Biochemist: A tyrosine at the end of a strand stands out on this target, an exosome protein from a Thorarchaeota archaeon, possibly a single domain of it.

The target sequence is MPKGAAMPFIERVAARAYSRATEIVDRVRAAILNLFPEDLRDHVRTNTVRTEGYGQIPIVIVNAVISGKRIAQRTFHHLIGQMSQADRDWLSVSLDRRLDERCMLFLRVDKQEAYIGNIRLAKGPDVISVRVHIREYPRCDQEKVMRFLRETVRSVRQE

The starting 82-residue minibinder is DEEEEEEEEEEKETKELLKVLKEFYKLVEKYAKKLSDKKKKKLLKIADEFIDAFINQKYISKNAMQKAIEEFKKVGDKLLDQ

This is the structural model for those sequences.
């Protein structure tokens, strides 16, 4: 990283999941909250959106958001630190496919593993989608953000 | 101020998602009306996986989302031909 230049930083972490008709909404919410550090739970804002689906079966979407530079950084570090080494390796080599042109990093976490308190990168459907908002001035420079993310993922201690 | 502005952005993204989901359900219903009960169940199981992918942003661009919808149409067409 160039010295003296403003560094990118993590501004917000948001998570979203589909609550299926066979699922209990409160348990989906709990699975999402398991992705956040326990001591930061009071800083997480949640909401539930409901809309009509096929055959009048509703679609239920559960959202959670934590905002603020310090606590969002801790949340991202928690996600990485709880991953297995294999998932951290996979994340490191796949970052270019997960970062969009707005400097938003997309992670897909296994929902069933989250129910039981594990953070595992998903290999199929039934996921919790995590969006990590990276602020970079004066504008999103994907190469600079990629270097920042690679260093962050590399430097976080595995728990 | 800044927190309220970000909240409005998330609301816009949610509205766009709901619009896509509503249009997708119309497509699912169109195929389901033409299918036997057995094929309908198969269609709905596959549709649920597409709904998951839309909600959980597996398709991070509009082009990818449109391609996914076309893939679902191929599934529906194949079920009609069986």
């Amino acid at each position: 990283m160039p010295k003296g230049a403003a560094m990118p930083f993590i501004e917000r972490v948001a998570a979203r999941a589909y609550s299926r008709a066979t699922e209990i909404v409160d348990r989906v919410r709990a699975a999402i909250l398991n992705l956040f550090p326990e001591d930061l739970r009071d800083h997480v804002r949640t909401n539930t959106v409901r809309t009509e689906g096929y055959g009048q079966i509703p679609i239920v979407i559960v959202n959670a958001v934590i905002s603020g530079k310090r606590i969002a950084q801790r949340t991202f570090h928690h996600l990485i630190g709880q991953m297995s080494q294999a998932d951290r390796d996979w994340l490191s080599v796949s970052l270019d496919r997960r970062l969009d042109e707005r400097c938003m990093l997309f992670l897909r976490v296994d929902k069933q593993e989250a129910y039981i308190g594990n953070i595992r990168l998903a290999k199929g459907p039934d996921v919790i989608s995590v969006r990590v908002h990276i602020r970079e001035y004066p504008r999103c420079d994907q190469e600079k953000v990629m270097r920042f993310l690679r260093e962050t993922v590399r430097s976080v201690r595995q728990e | 101020d800044e927190e309220e502005e970000e909240e409005e952005e998330e609301e816009k993204e949610t509205k766009e998602l709901l619009k896509v989901l509503k249009e997708f359900y119309k497509l699912v219903e169109k195929y389901a009306k033409k299918l036997s009960d057995k094929k309908k169940k198969k269609l709905l199981k596959i549709a649920d996986e597409f709904i998951d992918a839309f909600i959980n942003q597996k398709y991070i661009s509009k082009n990818a989302m449109q391609k996914a919808i076309e893939e679902f149409k191929k599934v529906g067409d194949k079920l009609l031909d069986q």

Structural biologist: That is target Tyr54, which meets two binder helices. Every structure and outcome here is computed, with nothing measured. Each trial is compared with the reference, the best design so far.

Biochemist: What does Glu13Pro/Leu17His/Asp48Val do to the binder?

Structural biologist: Glu13 pairs with target Arg102, Leu17 grazes target Arg16 and Ile61, and Asp48 engages target Tyr18 and Arg20. Predicted binding is weaker, with no reliable placement. Proline may disrupt the helix, though lost salt bridges could also matter.

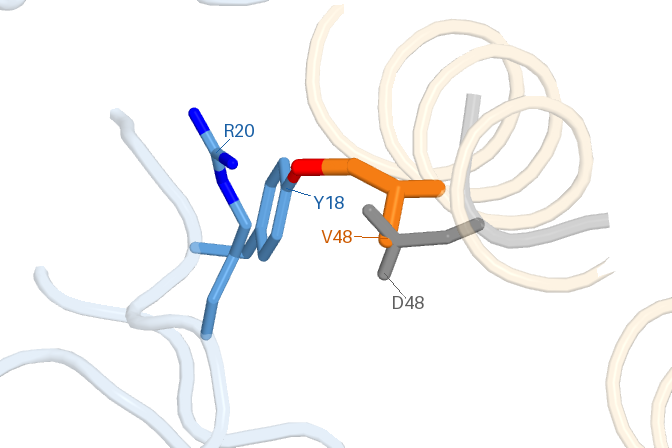
Asp48Val near Tyr18 and Arg20, with the old side chain gray, the new orange and target residues blue. Here and below, any dashes link polar atoms that lie close in one sampled model; only those that persist from model to model count as bonds in the text.

Biochemist: And Glu10Lys/Leu44Val/Asp48Glu?

Structural biologist: Besides Asp48, this alters Glu10, which pairs with target Arg12 and Arg131, and Leu44, which rests against target Tyr54. Predicted affinity falls. The arrangement is uncertain, but those arginines plausibly repel lysine.

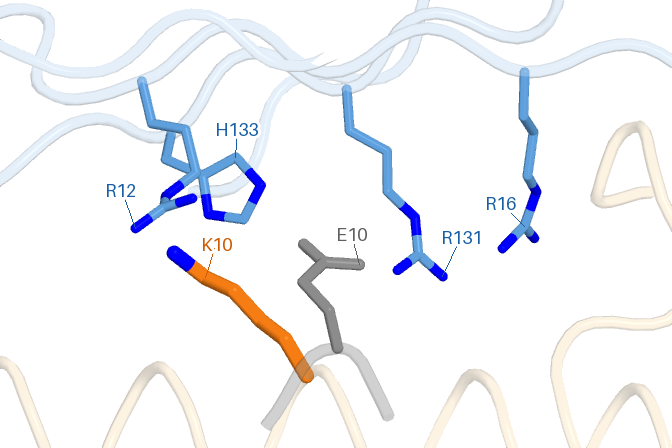
Glu10Lys with target Arg12, Arg16 and Arg131.

Biochemist: What about Glu29Asp/Ile60Ser?

Structural biologist: Glu29 touches target Tyr54, and Ile60 target Phe106. The pair is predicted to be damaging. No dependable complex emerges; smaller side chains may cover those rings less well.

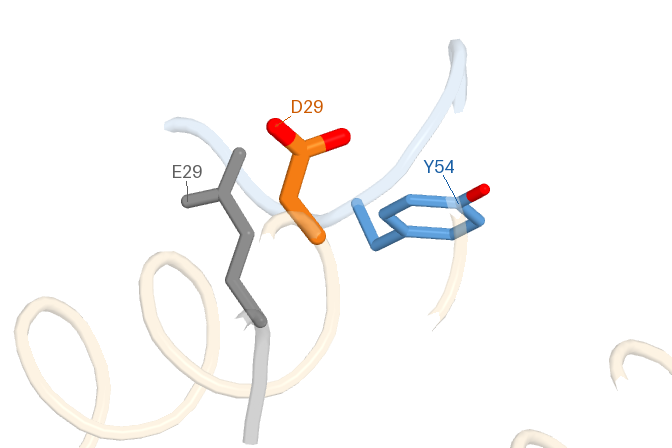
Glu29Asp beside target Tyr54.

Biochemist: How does Glu10Tyr/Glu13Gln fare?

Structural biologist: Both glutamates form salt bridges with target arginines. The modelled interaction gets weaker and its geometry is unresolved, perhaps because neutral replacements cannot balance that positive patch.

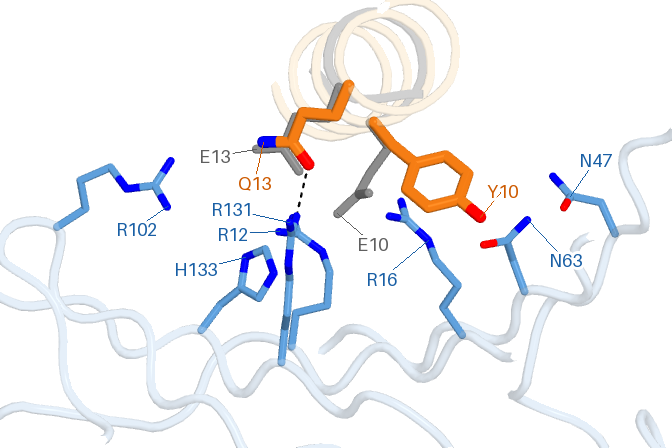
Glu10Tyr/Glu13Gln with target Arg12, Arg102 and Arg131.

Biochemist: And Asp48Met/Ile55Trp/Asn56Leu?

Structural biologist: Asp48 bridges to target Arg20, Ile55 sits among target Arg16, Tyr18 and Ile61, and Asn56 touches target Val127. Predicted affinity decreases. Without a trustworthy structure, crowding by tryptophan and the lost charge are only possible explanations.

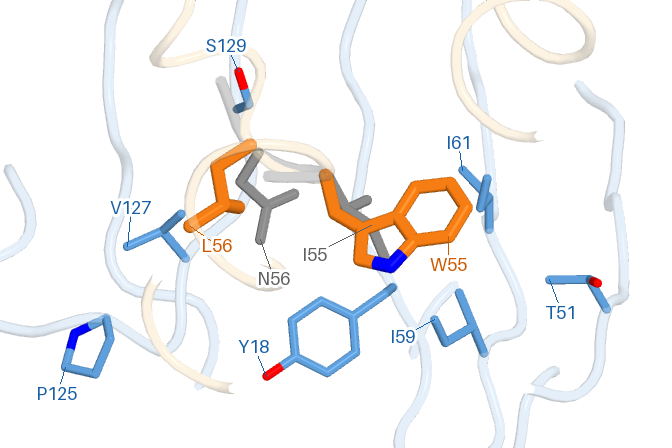
Ile55Trp/Asn56Leu with target Tyr18, Ile61 and Val127.

Biochemist: What happens with Glu29Lys/Asp48Glu/Glu49Lys?

Structural biologist: Glu29 meets target Tyr54 and Asp48 target Tyr18 and Arg20, while Glu49 has no lasting partner. Predicted binding is weaker. New contacts cannot be assigned, but added lysines may suit this arginine-rich face poorly.

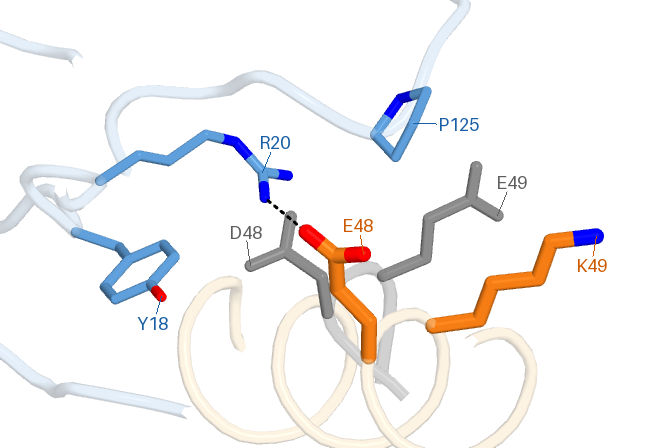
Asp48Glu/Glu49Lys with target Tyr18 and Arg20.

Biochemist: And Asn56Leu alone?

Structural biologist: Asn56 lies against target Val127. The replacement is predicted to be advantageous and enters the reference. Leucine also reaches target Tyr18 and Ser129, with a backbone hydrogen bond to the latter, although some first-helix contacts disappear. Its nonpolar side chain probably fits this patch better, so its companions likely caused the earlier setback.

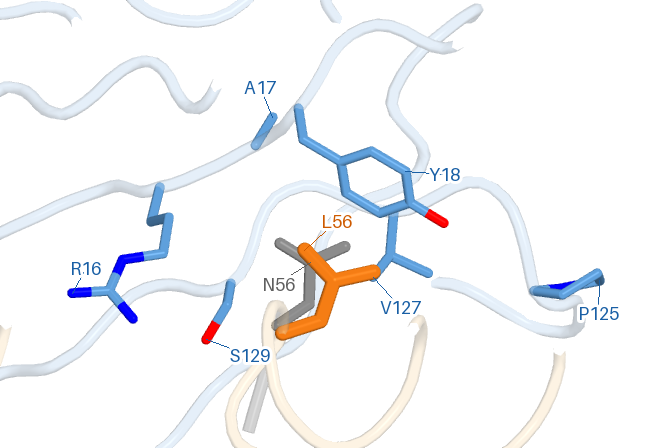
Asn56Leu with target Tyr18, Val127 and Ser129.

Biochemist: What does Ile51Gln/Lys58Arg do?

Structural biologist: Ile51 only brushes target Ile59, and Lys58 leans on the similarly charged target Arg108. Predicted affinity rises sharply, and both are carried forward. Gln51 hydrogen-bonds to target Tyr18, while Arg58 remains near the positive charge. The new bond is an appealing explanation, but neither replacement is tested alone.

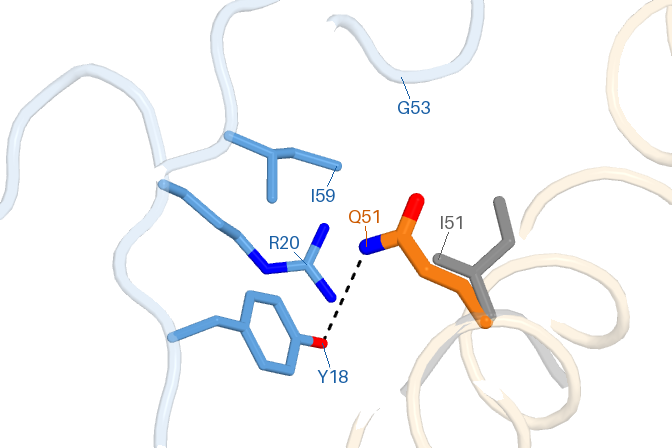
Ile51Gln with target Tyr18 and Ile59.

Biochemist: How about Leu56Tyr/Arg58Tyr?

Structural biologist: Leu56 contacts target Tyr18, Val127 and Ser129, and Arg58 neighbors target Arg108. The pair is predicted to be tolerated, with little change, so the reference stays. Tyr56 adds target Arg16 but loses the backbone bond; Tyr58 meets target Phe106 as binder Ile60 leaves it. Gains and losses may cancel.

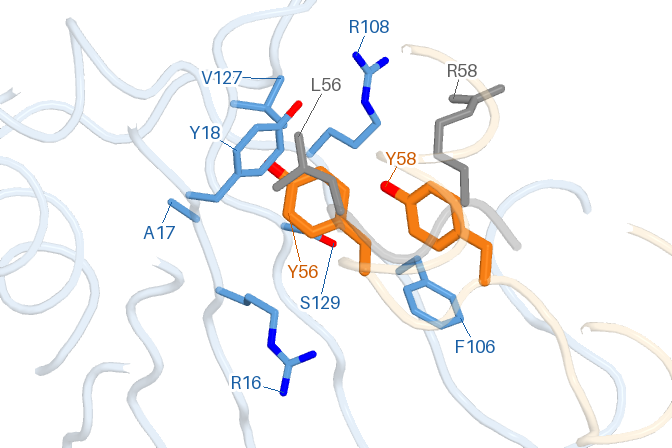
Leu56Tyr/Arg58Tyr with target Arg16, Tyr18 and Phe106.

Biochemist: And Tyr25Glu?

Structural biologist: Tyr25 lies over target Gly53 and Tyr54. The modelled interaction gets weaker. Glutamate keeps those contacts but sits near target Glu52, and binder Gln51 loses its hydrogen bond. Repulsion and the missing ring probably both contribute.

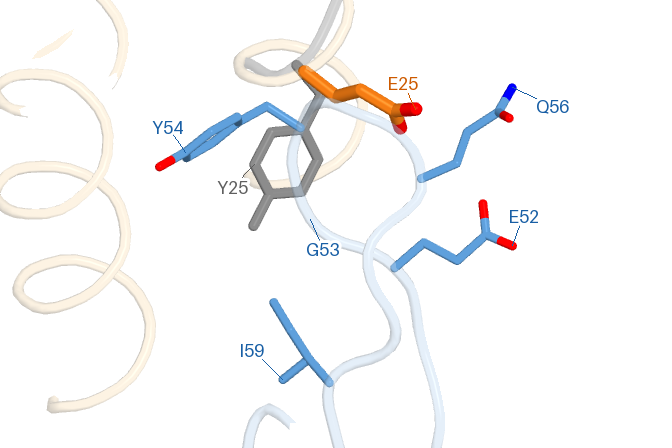
Tyr25Glu with target Glu52, Gly53 and Tyr54.

Biochemist: What comes of Lys40Trp/Leu44Tyr/Arg58Asp?

Structural biologist: Lys40 skims target Tyr54, Leu44 presses against it, and Arg58 is near target Arg108. Predicted affinity falls steeply. Yet Asp58 forms a salt bridge with that arginine and Trp40 meets the target tyrosine, while Tyr44 scarcely reaches it. Losing leucine's fit may matter, but the contacts do not explain so large a drop.

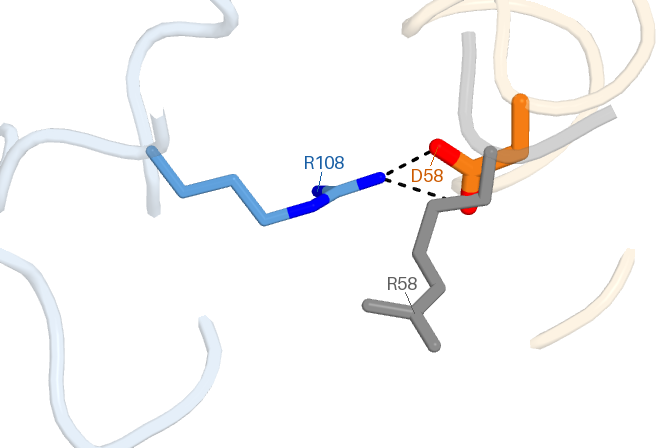
Arg58Asp beside target Arg108.

Biochemist: And Val28Tyr?

Structural biologist: Val28 also touches target Tyr54. This is predicted to be damaging. Tyr28 keeps that contact and nearby binder residues add others, so the contacts leave the result unexplained.

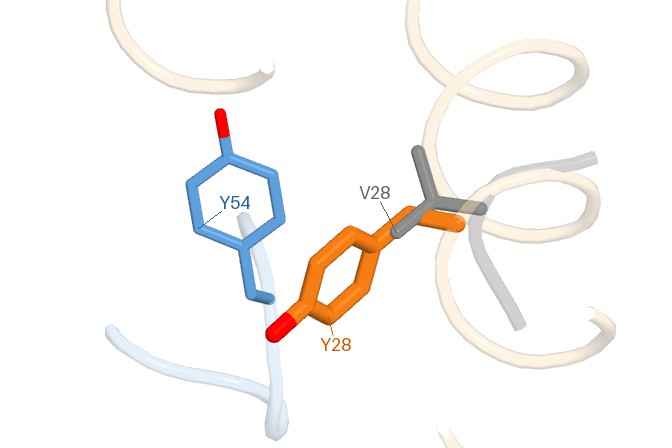
Val28Tyr beside target Tyr54.

Biochemist: What about Glu10Arg/Ala32Thr/Asp48Leu?

Structural biologist: Glu10 now pairs with target Arg12 and Arg45, Ala32 grazes target Tyr54, and Asp48 pairs with target Arg20. Predicted affinity decreases. Thr32 stays marginal, while those salt bridges and binder Gln51's hydrogen bond vanish. Binder Glu3 picks up target Arg45, apparently without making up the loss.

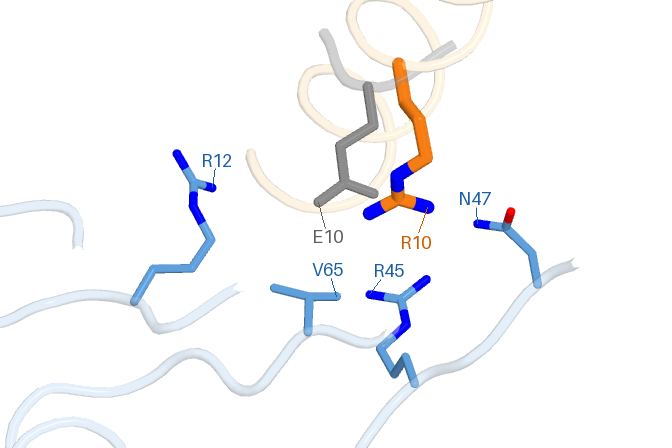
Glu10Arg with target Arg12, Arg45, Asn47 and Val65.

Biochemist: How does Thr14Met/Tyr25Phe/Lys33Ala fare?

Structural biologist: Thr14 touches target Val49, Tyr25 covers target Gly53 and Tyr54, and Lys33 has no consistent contact. Predicted binding is stronger, and all three join the reference. Met14 additionally reaches target Ile61, Phe25 adds target Glu52 and Ile59, and Ala33 remains uninvolved. Broader nonpolar packing may be responsible, though the credit cannot be divided.

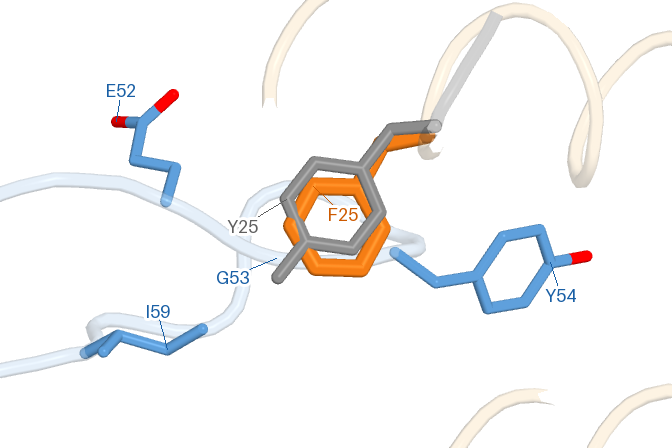
Tyr25Phe with target Glu52, Gly53, Tyr54 and Ile59.

Biochemist: And Met14Val/Phe25Lys/Asp52Trp?

Structural biologist: Met14 and Phe25 make the contacts just described, while Asp52 hydrogen-bonds to target Tyr18 and pairs with target Arg20. The modelled interaction gets much weaker. Val14 loses target Ile61, and Lys25 loses target Ile59 despite bridging to target Glu52. Trp52 touches the aspartate's partners without its polar bonds. The new charge pair seemingly cannot repay those losses.

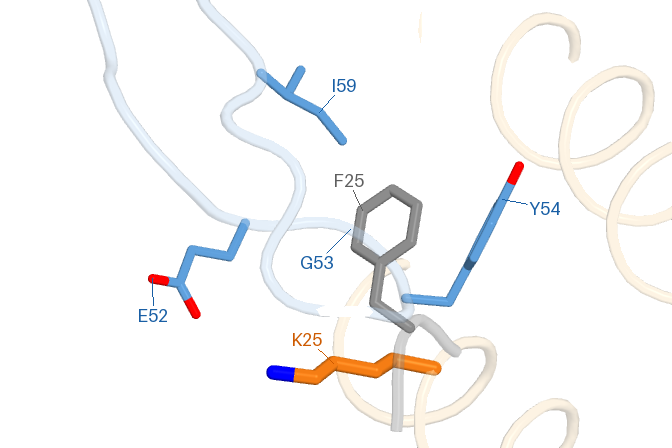
Phe25Lys with target Glu52, Tyr54 and Ile59.

Biochemist: Which design is best overall?

Structural biologist: The one carrying Thr14Met/Tyr25Phe/Lys33Ala/Ile51Gln/Asn56Leu/Lys58Arg. Its predicted binding is far stronger than the starting design's, and its interface is modelled with confidence.

Its sequence is DEEEEEEEEEEKEMKELLKVLKEFFKLVEKYAAKLSDKKKKKLLKIADEFQDAFILQRYISKNAMQKAIEEFKKVGDKLLDQ

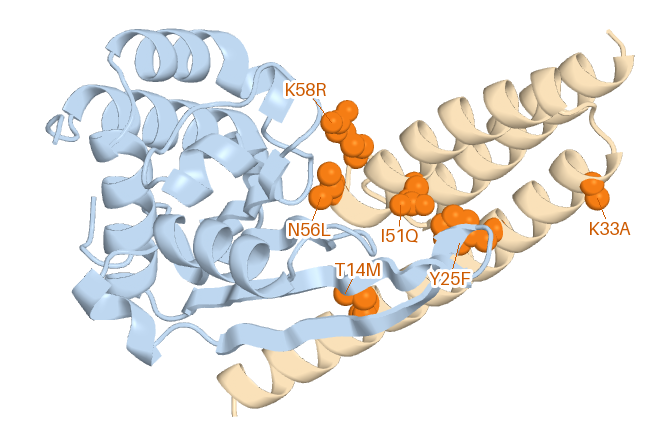
The final complex, target pale blue and binder pale orange, with side chains that differ from the start as orange spheres.

Biochemist: So what does this target want from a binder?

Structural biologist: The predictions favor acidic side chains facing its arginines: binder Glu10 by target Arg12 and Arg45, binder Glu13 by target Arg131, and binder Asp48 and Asp52 by target Arg20. Around target Tyr18, they favor hydrogen bonds from binder Gln51 and Asp52 alongside nonpolar Ile55 and Leu56, with that leucine the only gain shown in isolation. Binder Met14 supplies a long nonpolar reach to target Val49 and Ile61, while binder Phe25, Val28 and Leu44 surround target Tyr54.

They disfavor charge at binder position 25, tyrosine at 28, and combinations that remove the acids at 10, 13, 48 or 52. Even glutamate at 48 appears only in designs with weaker predicted binding, so length may matter as well as charge. Nor do they favor gaining a salt bridge while giving up established packing.